# Editing a nanobody against the VapC ribonuclease from Glycomyces

Target, the VapC ribonuclease: MIVLDTNVISEISNPNGNERVYTWFGYLSKRKTAVTAVTVGEAWEGIVRLDEGARRKRLTDDFEGMLQEFFSGRVLPYDHAAAQHYAIISVKRSAAGLPIDKPDAQIAAICAARGFTLATRNIKDFIGTGIELINPWE

Starting nanobody (VHH): QVQLVESGGGLVQPGGRLRLSCAASGFTLSIYSMQWYRQSPGTERELVAAIRISDGRTDYGDSVKGRFTISRDNAKTTVYLEMNSLKPEDTATYYCSALVLFAEYWGRGTQVTVSS

The site is mostly helical. It includes hydrophobic target residues (I9, I12, F25, F63, M66, F70) and charged ones (K30, R55, R58, D62, E69). Numbering is sequential along each chain, with no antibody scheme.

All structures and binding outcomes here come from computation, not measurement. Each step edits the nanobody and is compared with the parent sequence, meaning the best design so far.

## Step 1: L29->G

L29, in CDR1, rests against target I12 and F25. Removing its side chain is predicted to be tolerated, with no gain. Glycine makes no steady contact, so the leucine's packing seems dispensable. The parent sequence stays.

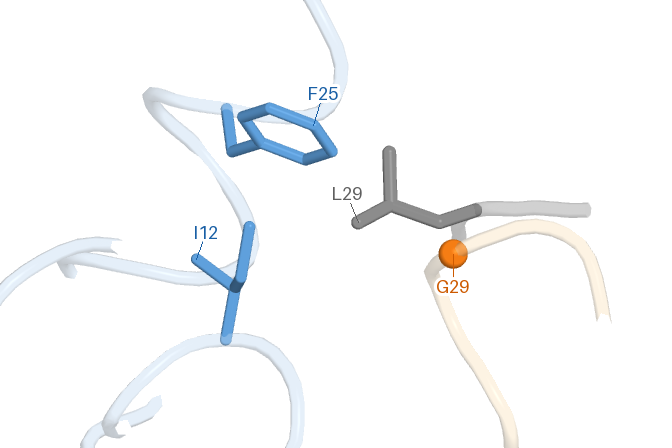
L29->G near target I12 and F25, with the old side chain gray, the new one orange and target residues blue. Only one of the repeated predictions is pictured each time, with dashes for its possible hydrogen bonds; the description keeps to bonds found in a majority of the models.

## Step 2: E104->L

E104, in CDR3, forms a salt bridge with target R55 and touches L59. Computed binding goes down with leucine, so glutamate stays. The model cannot place this variant reliably, but losing the charge pair is a plausible cause.

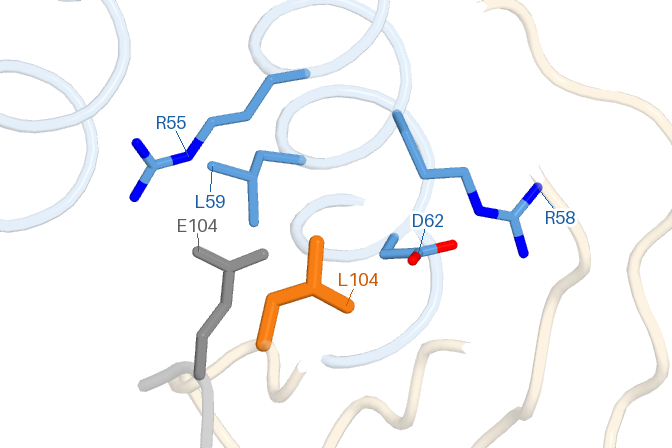
E104->L beside target R55, R58, L59 and D62.

## Step 3: Y105->F

Y105, in CDR3, hydrogen-bonds to the backbone of target I12 and S13 and lies against S13 and P15. Computed binding hardly moves. Phenylalanine keeps the packing without the hydrogen bonds, suggesting that the hydroxyl adds little. The edit is not carried forward.

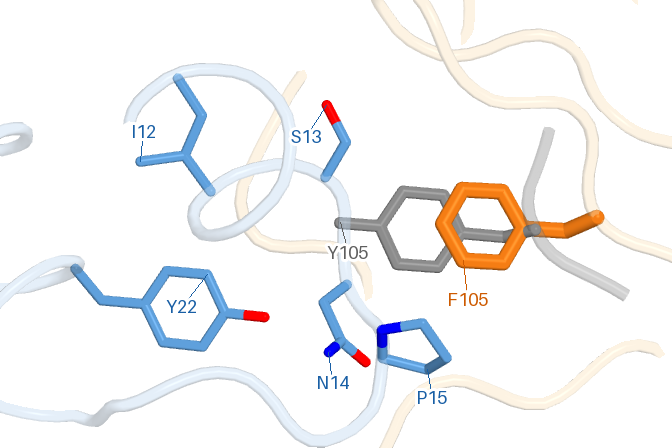
Y105->F with target I12, S13, N14, P15 and Y22.

## Step 4: S30->A

S30, in CDR1, touches target F70. Alanine is about as likely to bind, by the model, and is not adopted. It only grazes F70, so the serine probably contributes little.

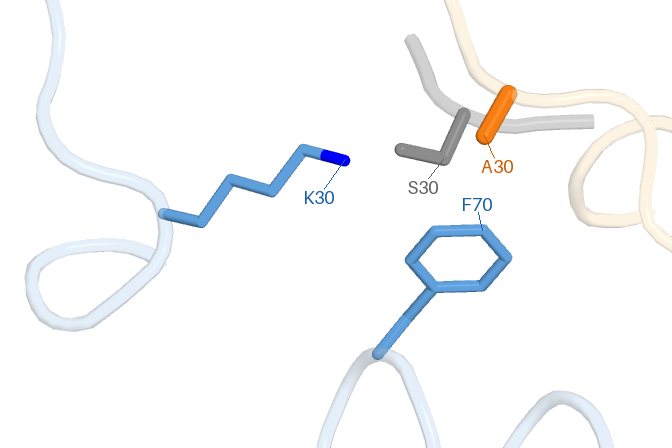
S30->A near target K30 and F70.

## Step 5: L99->F

L99, in CDR3, contacts only target D62. Phenylalanine is predicted to improve binding and joins the parent sequence. Its ring reaches target L59, F63 and M66 as well as D62, probably covering hydrophobic surface that leucine leaves open.

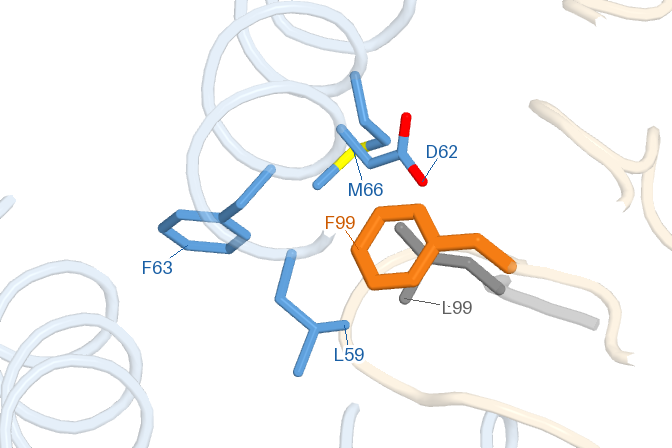
L99->F among target L59, D62, F63 and M66.

## Step 6: V100->N + A103->Q

In CDR3, V100 brushes target S13 and A103 sits against it. The pair is disfavored by the calculation and dropped. Both new residues make much the same contacts as the old, while binder Y105 loses touch with target N14. The contacts offer no clear explanation, and neither edit can be singled out.

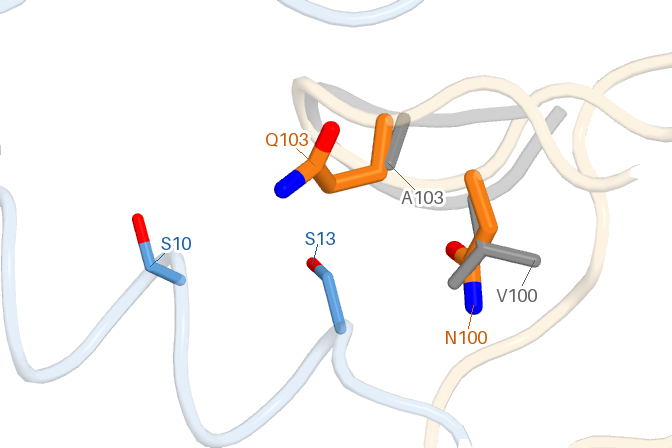
V100->N + A103->Q beside target S10 and S13.

## Step 7: L29->G + S30->Y

In the current parent sequence, L29 touches target F25 and S30 has no steady contact. Computed binding goes up, and both edits are kept.

Y30 lies against target F25, K30 and F70, while the G29 backbone hydrogen-bonds to K30. Binder F27 also gains contact with target I12 and F25. Glycine may let the loop settle so that the tyrosine covers the aromatic patch. L29->G alone was neutral in an earlier background, but S30->Y is not tested alone, so the gain belongs to the pair.

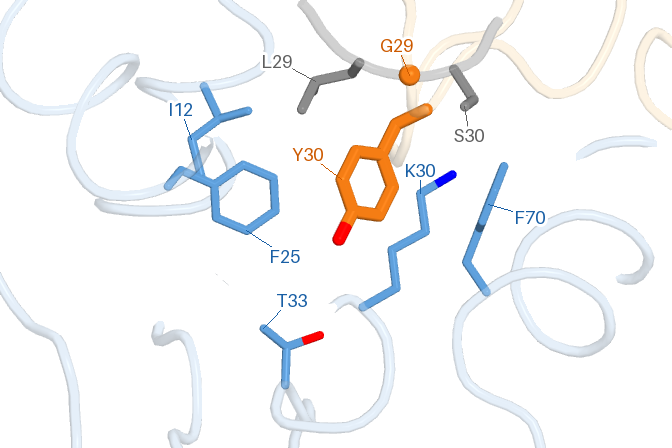
L29->G + S30->Y with target I12, F25, K30, T33 and F70.

## Step 8: A50->Y

A50, in CDR2, scarcely reaches target R58. Tyrosine is predicted to be advantageous and is carried forward. It packs against target R58 and D62 and hydrogen-bonds to D62, while framework Y37 gains a hydrogen bond to R58.

A ring with a polar tip suits this charged patch. The gains apparently outweigh two losses: binder D59's salt bridge to target R58 and binder S54's hydrogen bond to target E69.

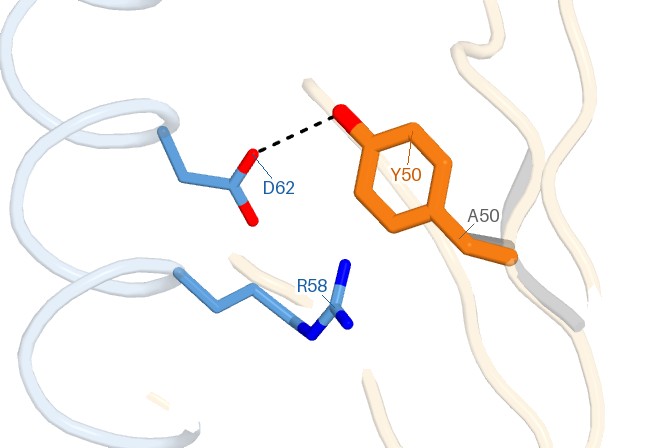
A50->Y beside target R58 and D62.

## Step 9: F102->Y

F102, in CDR3, sits among target I9, V40, A43, F63, M66 and L67. The tyrosine variant is less likely to bind, by the model, and is set aside. It gains target T39 but loses V40 and L67. A hydroxyl is probably costly to bury in such a nonpolar pocket.

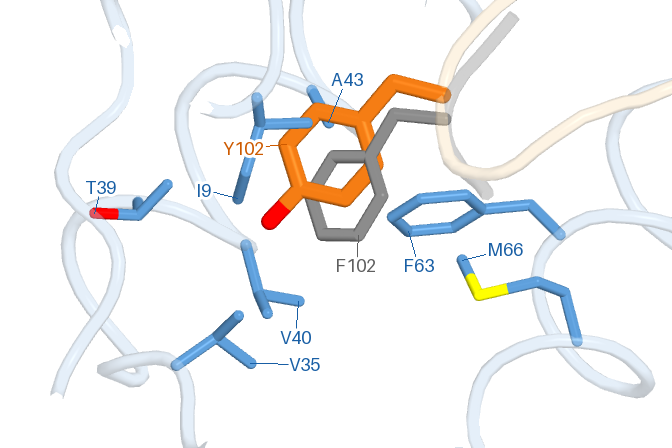
F102->Y among target I9, V35, T39, V40, A43, F63 and M66.

## Step 10: L101->D

L101, in CDR3, nestles against target I12, F25 and F71. Aspartate is predicted to be severely damaging, so leucine stays. D101 only skims the target, and binder F27 and G29 lose contacts too. The likely cause is lost hydrophobic packing, compounded by a charge in greasy surroundings.

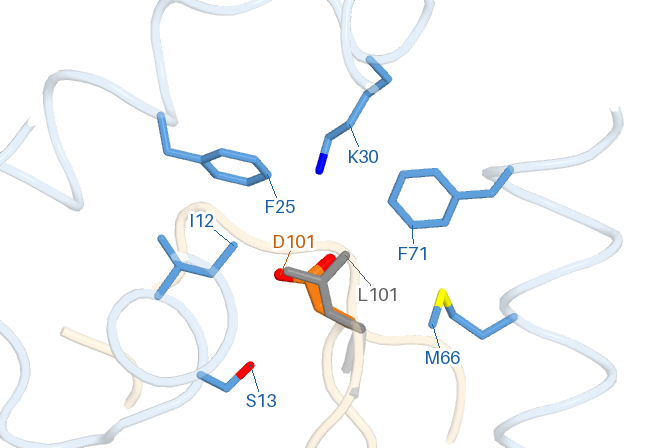
L101->D with target I12, S13, F25, K30, M66 and F71.

## Step 11: Y32->S

Y32, in CDR1, spans target D62, G65, M66 and E69. Computed binding goes down sharply, and the edit is discarded. No dependable bound structure emerges, though serine is presumably too small to cover this stretch of helix.

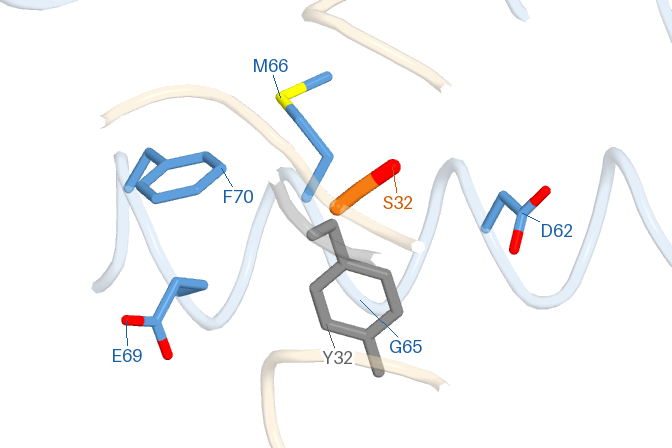
Y32->S near target D62, G65, M66, E69 and F70.

## Step 12: Y30->M + S54->F

Y30 contacts target F25, K30 and F70, while S54, in CDR2, lightly touches target E69. Together the edits are predicted to impair binding, and neither is kept.

M30 retains F25 and F70 but not K30, and F54 lies against E69. Binder G29 loses its hydrogen bond, and binder L101 leaves target F25 and F71. That weaker packing may explain the result, but either edit could be responsible.

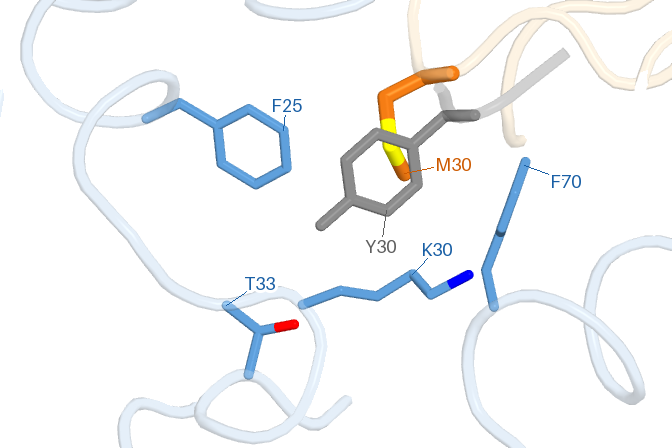
Y30->M, one edit of the pair, with target F25, K30, T33 and F70.

## Step 13: F99->L

F99 contacts target L59, D62, F63 and M66. Going back to leucine is disfavored by the calculation, so phenylalanine remains. L99 again touches only D62, supporting the idea that the ring's hydrophobic reach is what helps.

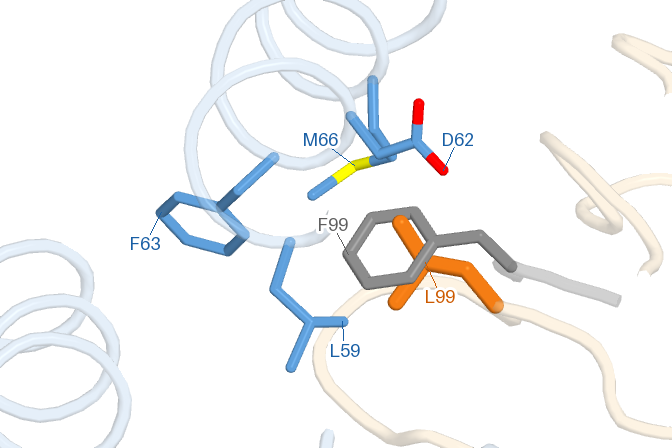
F99->L among target L59, D62, F63 and M66.

## Step 14: S33->A

S33, in CDR1, hydrogen-bonds to target D62. Computed binding goes down with alanine, and serine is retained. A33 makes only slight contact with D62, so the missing hydroxyl is the likely cost.

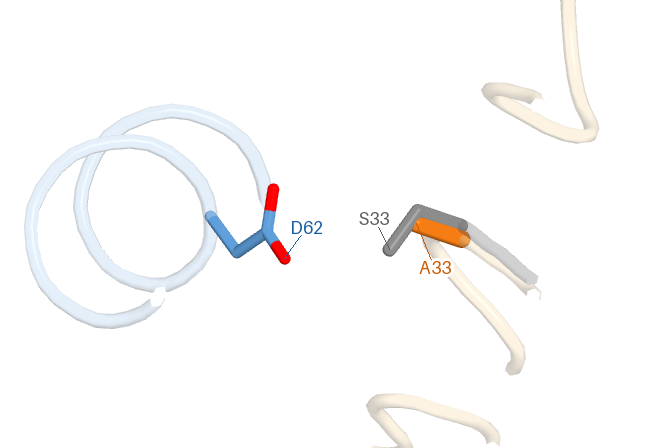
S33->A beside target D62.

## Step 15: S33->L

Here the same serine, bonded to target D62, becomes a larger nonpolar residue. This variant is far less likely to bind, by the model, and is dropped. Its placement is too uncertain to read contacts from. Leucine cannot form the hydrogen bond either, and its bulk may also crowd the aspartate.

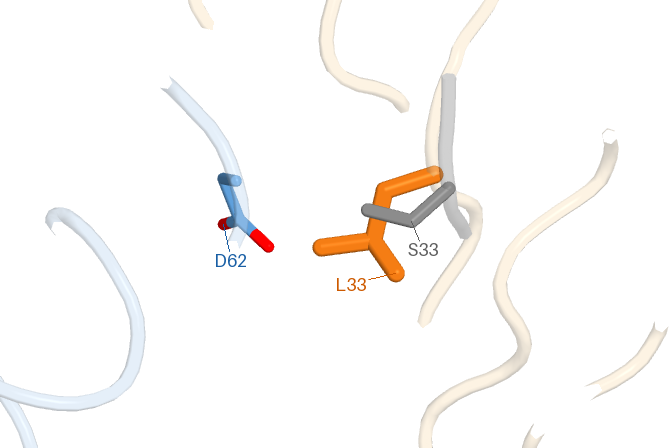
S33->L beside target D62.

## Step 16: V100->F

V100 makes only glancing contact with target S13. Phenylalanine is predicted to be tolerated without benefit, so the parent sequence is unchanged. The ring settles against target I12 and S13, but binder Y105 loses a hydrogen bond to the backbone of target N14. The two effects may cancel.

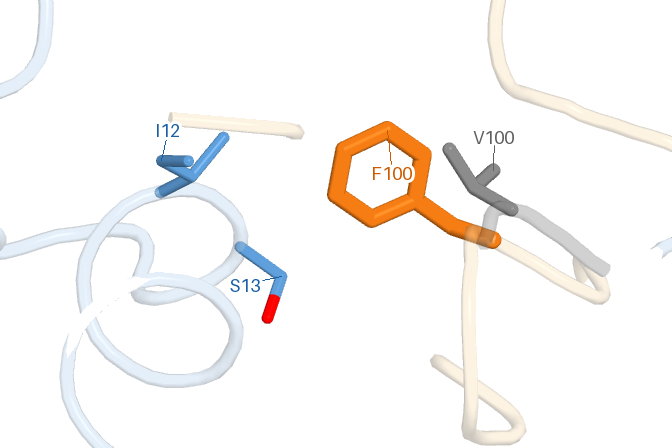
V100->F near target I12 and S13.

## Step 17: F102->L

F102 occupies the pocket lined by target I9, V40, A43, F63, M66 and L67. Leucine is strongly disfavored by the calculation and is not kept. It touches four of those residues but misses V40 and L67. Tyrosine loses the same two at a smaller predicted cost, so the ring's size and flat shape probably matter beyond hydrophobicity alone.

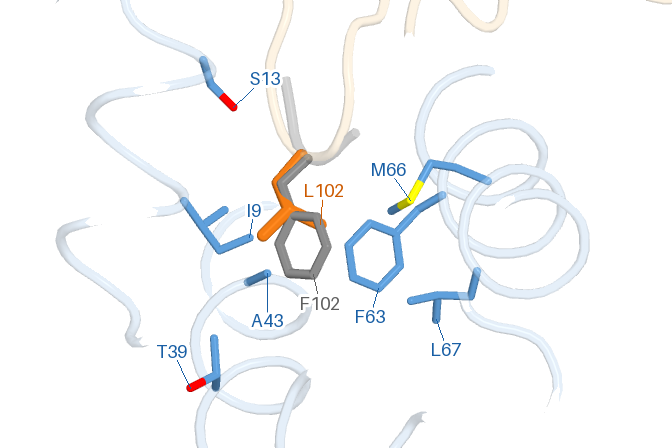
F102->L among target I9, S13, T39, A43, F63, M66 and L67.

## Step 18: L101->A

L101 packs against target I12, F25 and F71. Alanine is predicted to impair binding, so leucine stays. A101 merely brushes target S13 and M66, and binder F102 loses target V40. The drop is smaller than with aspartate, consistent with one penalty for lost packing and another for the charge.

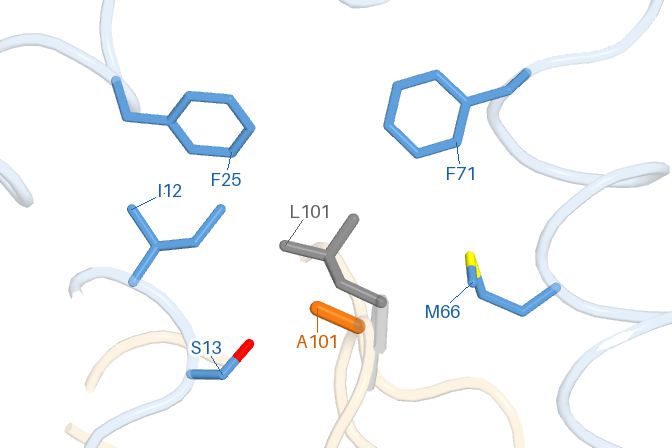
L101->A with target I12, S13, F25, M66 and F71.

## The resulting design

The best design comes from step 8 and carries L29->G + S30->Y + A50->Y + L99->F. It is far more likely to bind than the start, by the model, although confidence in its predicted interface is only moderate.

Final nanobody: QVQLVESGGGLVQPGGRLRLSCAASGFTGYIYSMQWYRQSPGTERELVAYIRISDGRTDYGDSVKGRFTISRDNAKTTVYLEMNSLKPEDTATYYCSAFVLFAEYWGRGTQVTVSS

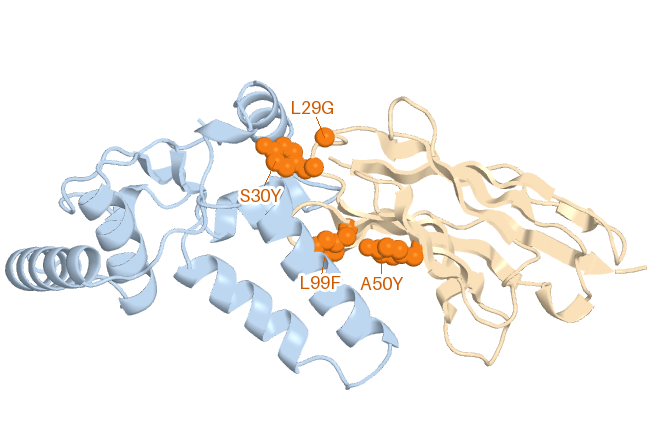
The whole final complex, with the target pale blue, the binder pale orange and side chains that differ from the start as orange spheres.

## What this target wants from a binder

The predictions favor a hydrophobic core from CDR3. Binder F102 fills the pocket around target I9, F63 and M66, L101 covers target I12, F25 and F71, and F99 reaches target L59, F63 and M66. In CDR1, G29 with Y30 is favored as a pair beside target F25, K30 and F70.

At the charged patch, the calculations prefer polar partners. Target D62 takes hydrogen bonds from the binder's small S33 and aromatic Y50, with binder Y32 lying along the same helix. Target R55 pairs with binder E104.

The changes predicted to be damaging are smaller side chains at binder positions 32, 99, 101 and 102, a negative charge at 101, a hydroxyl at 102, and nonpolar replacements at 33 or 104. Phenylalanine at 100 or 105 is tolerated but brings no predicted gain.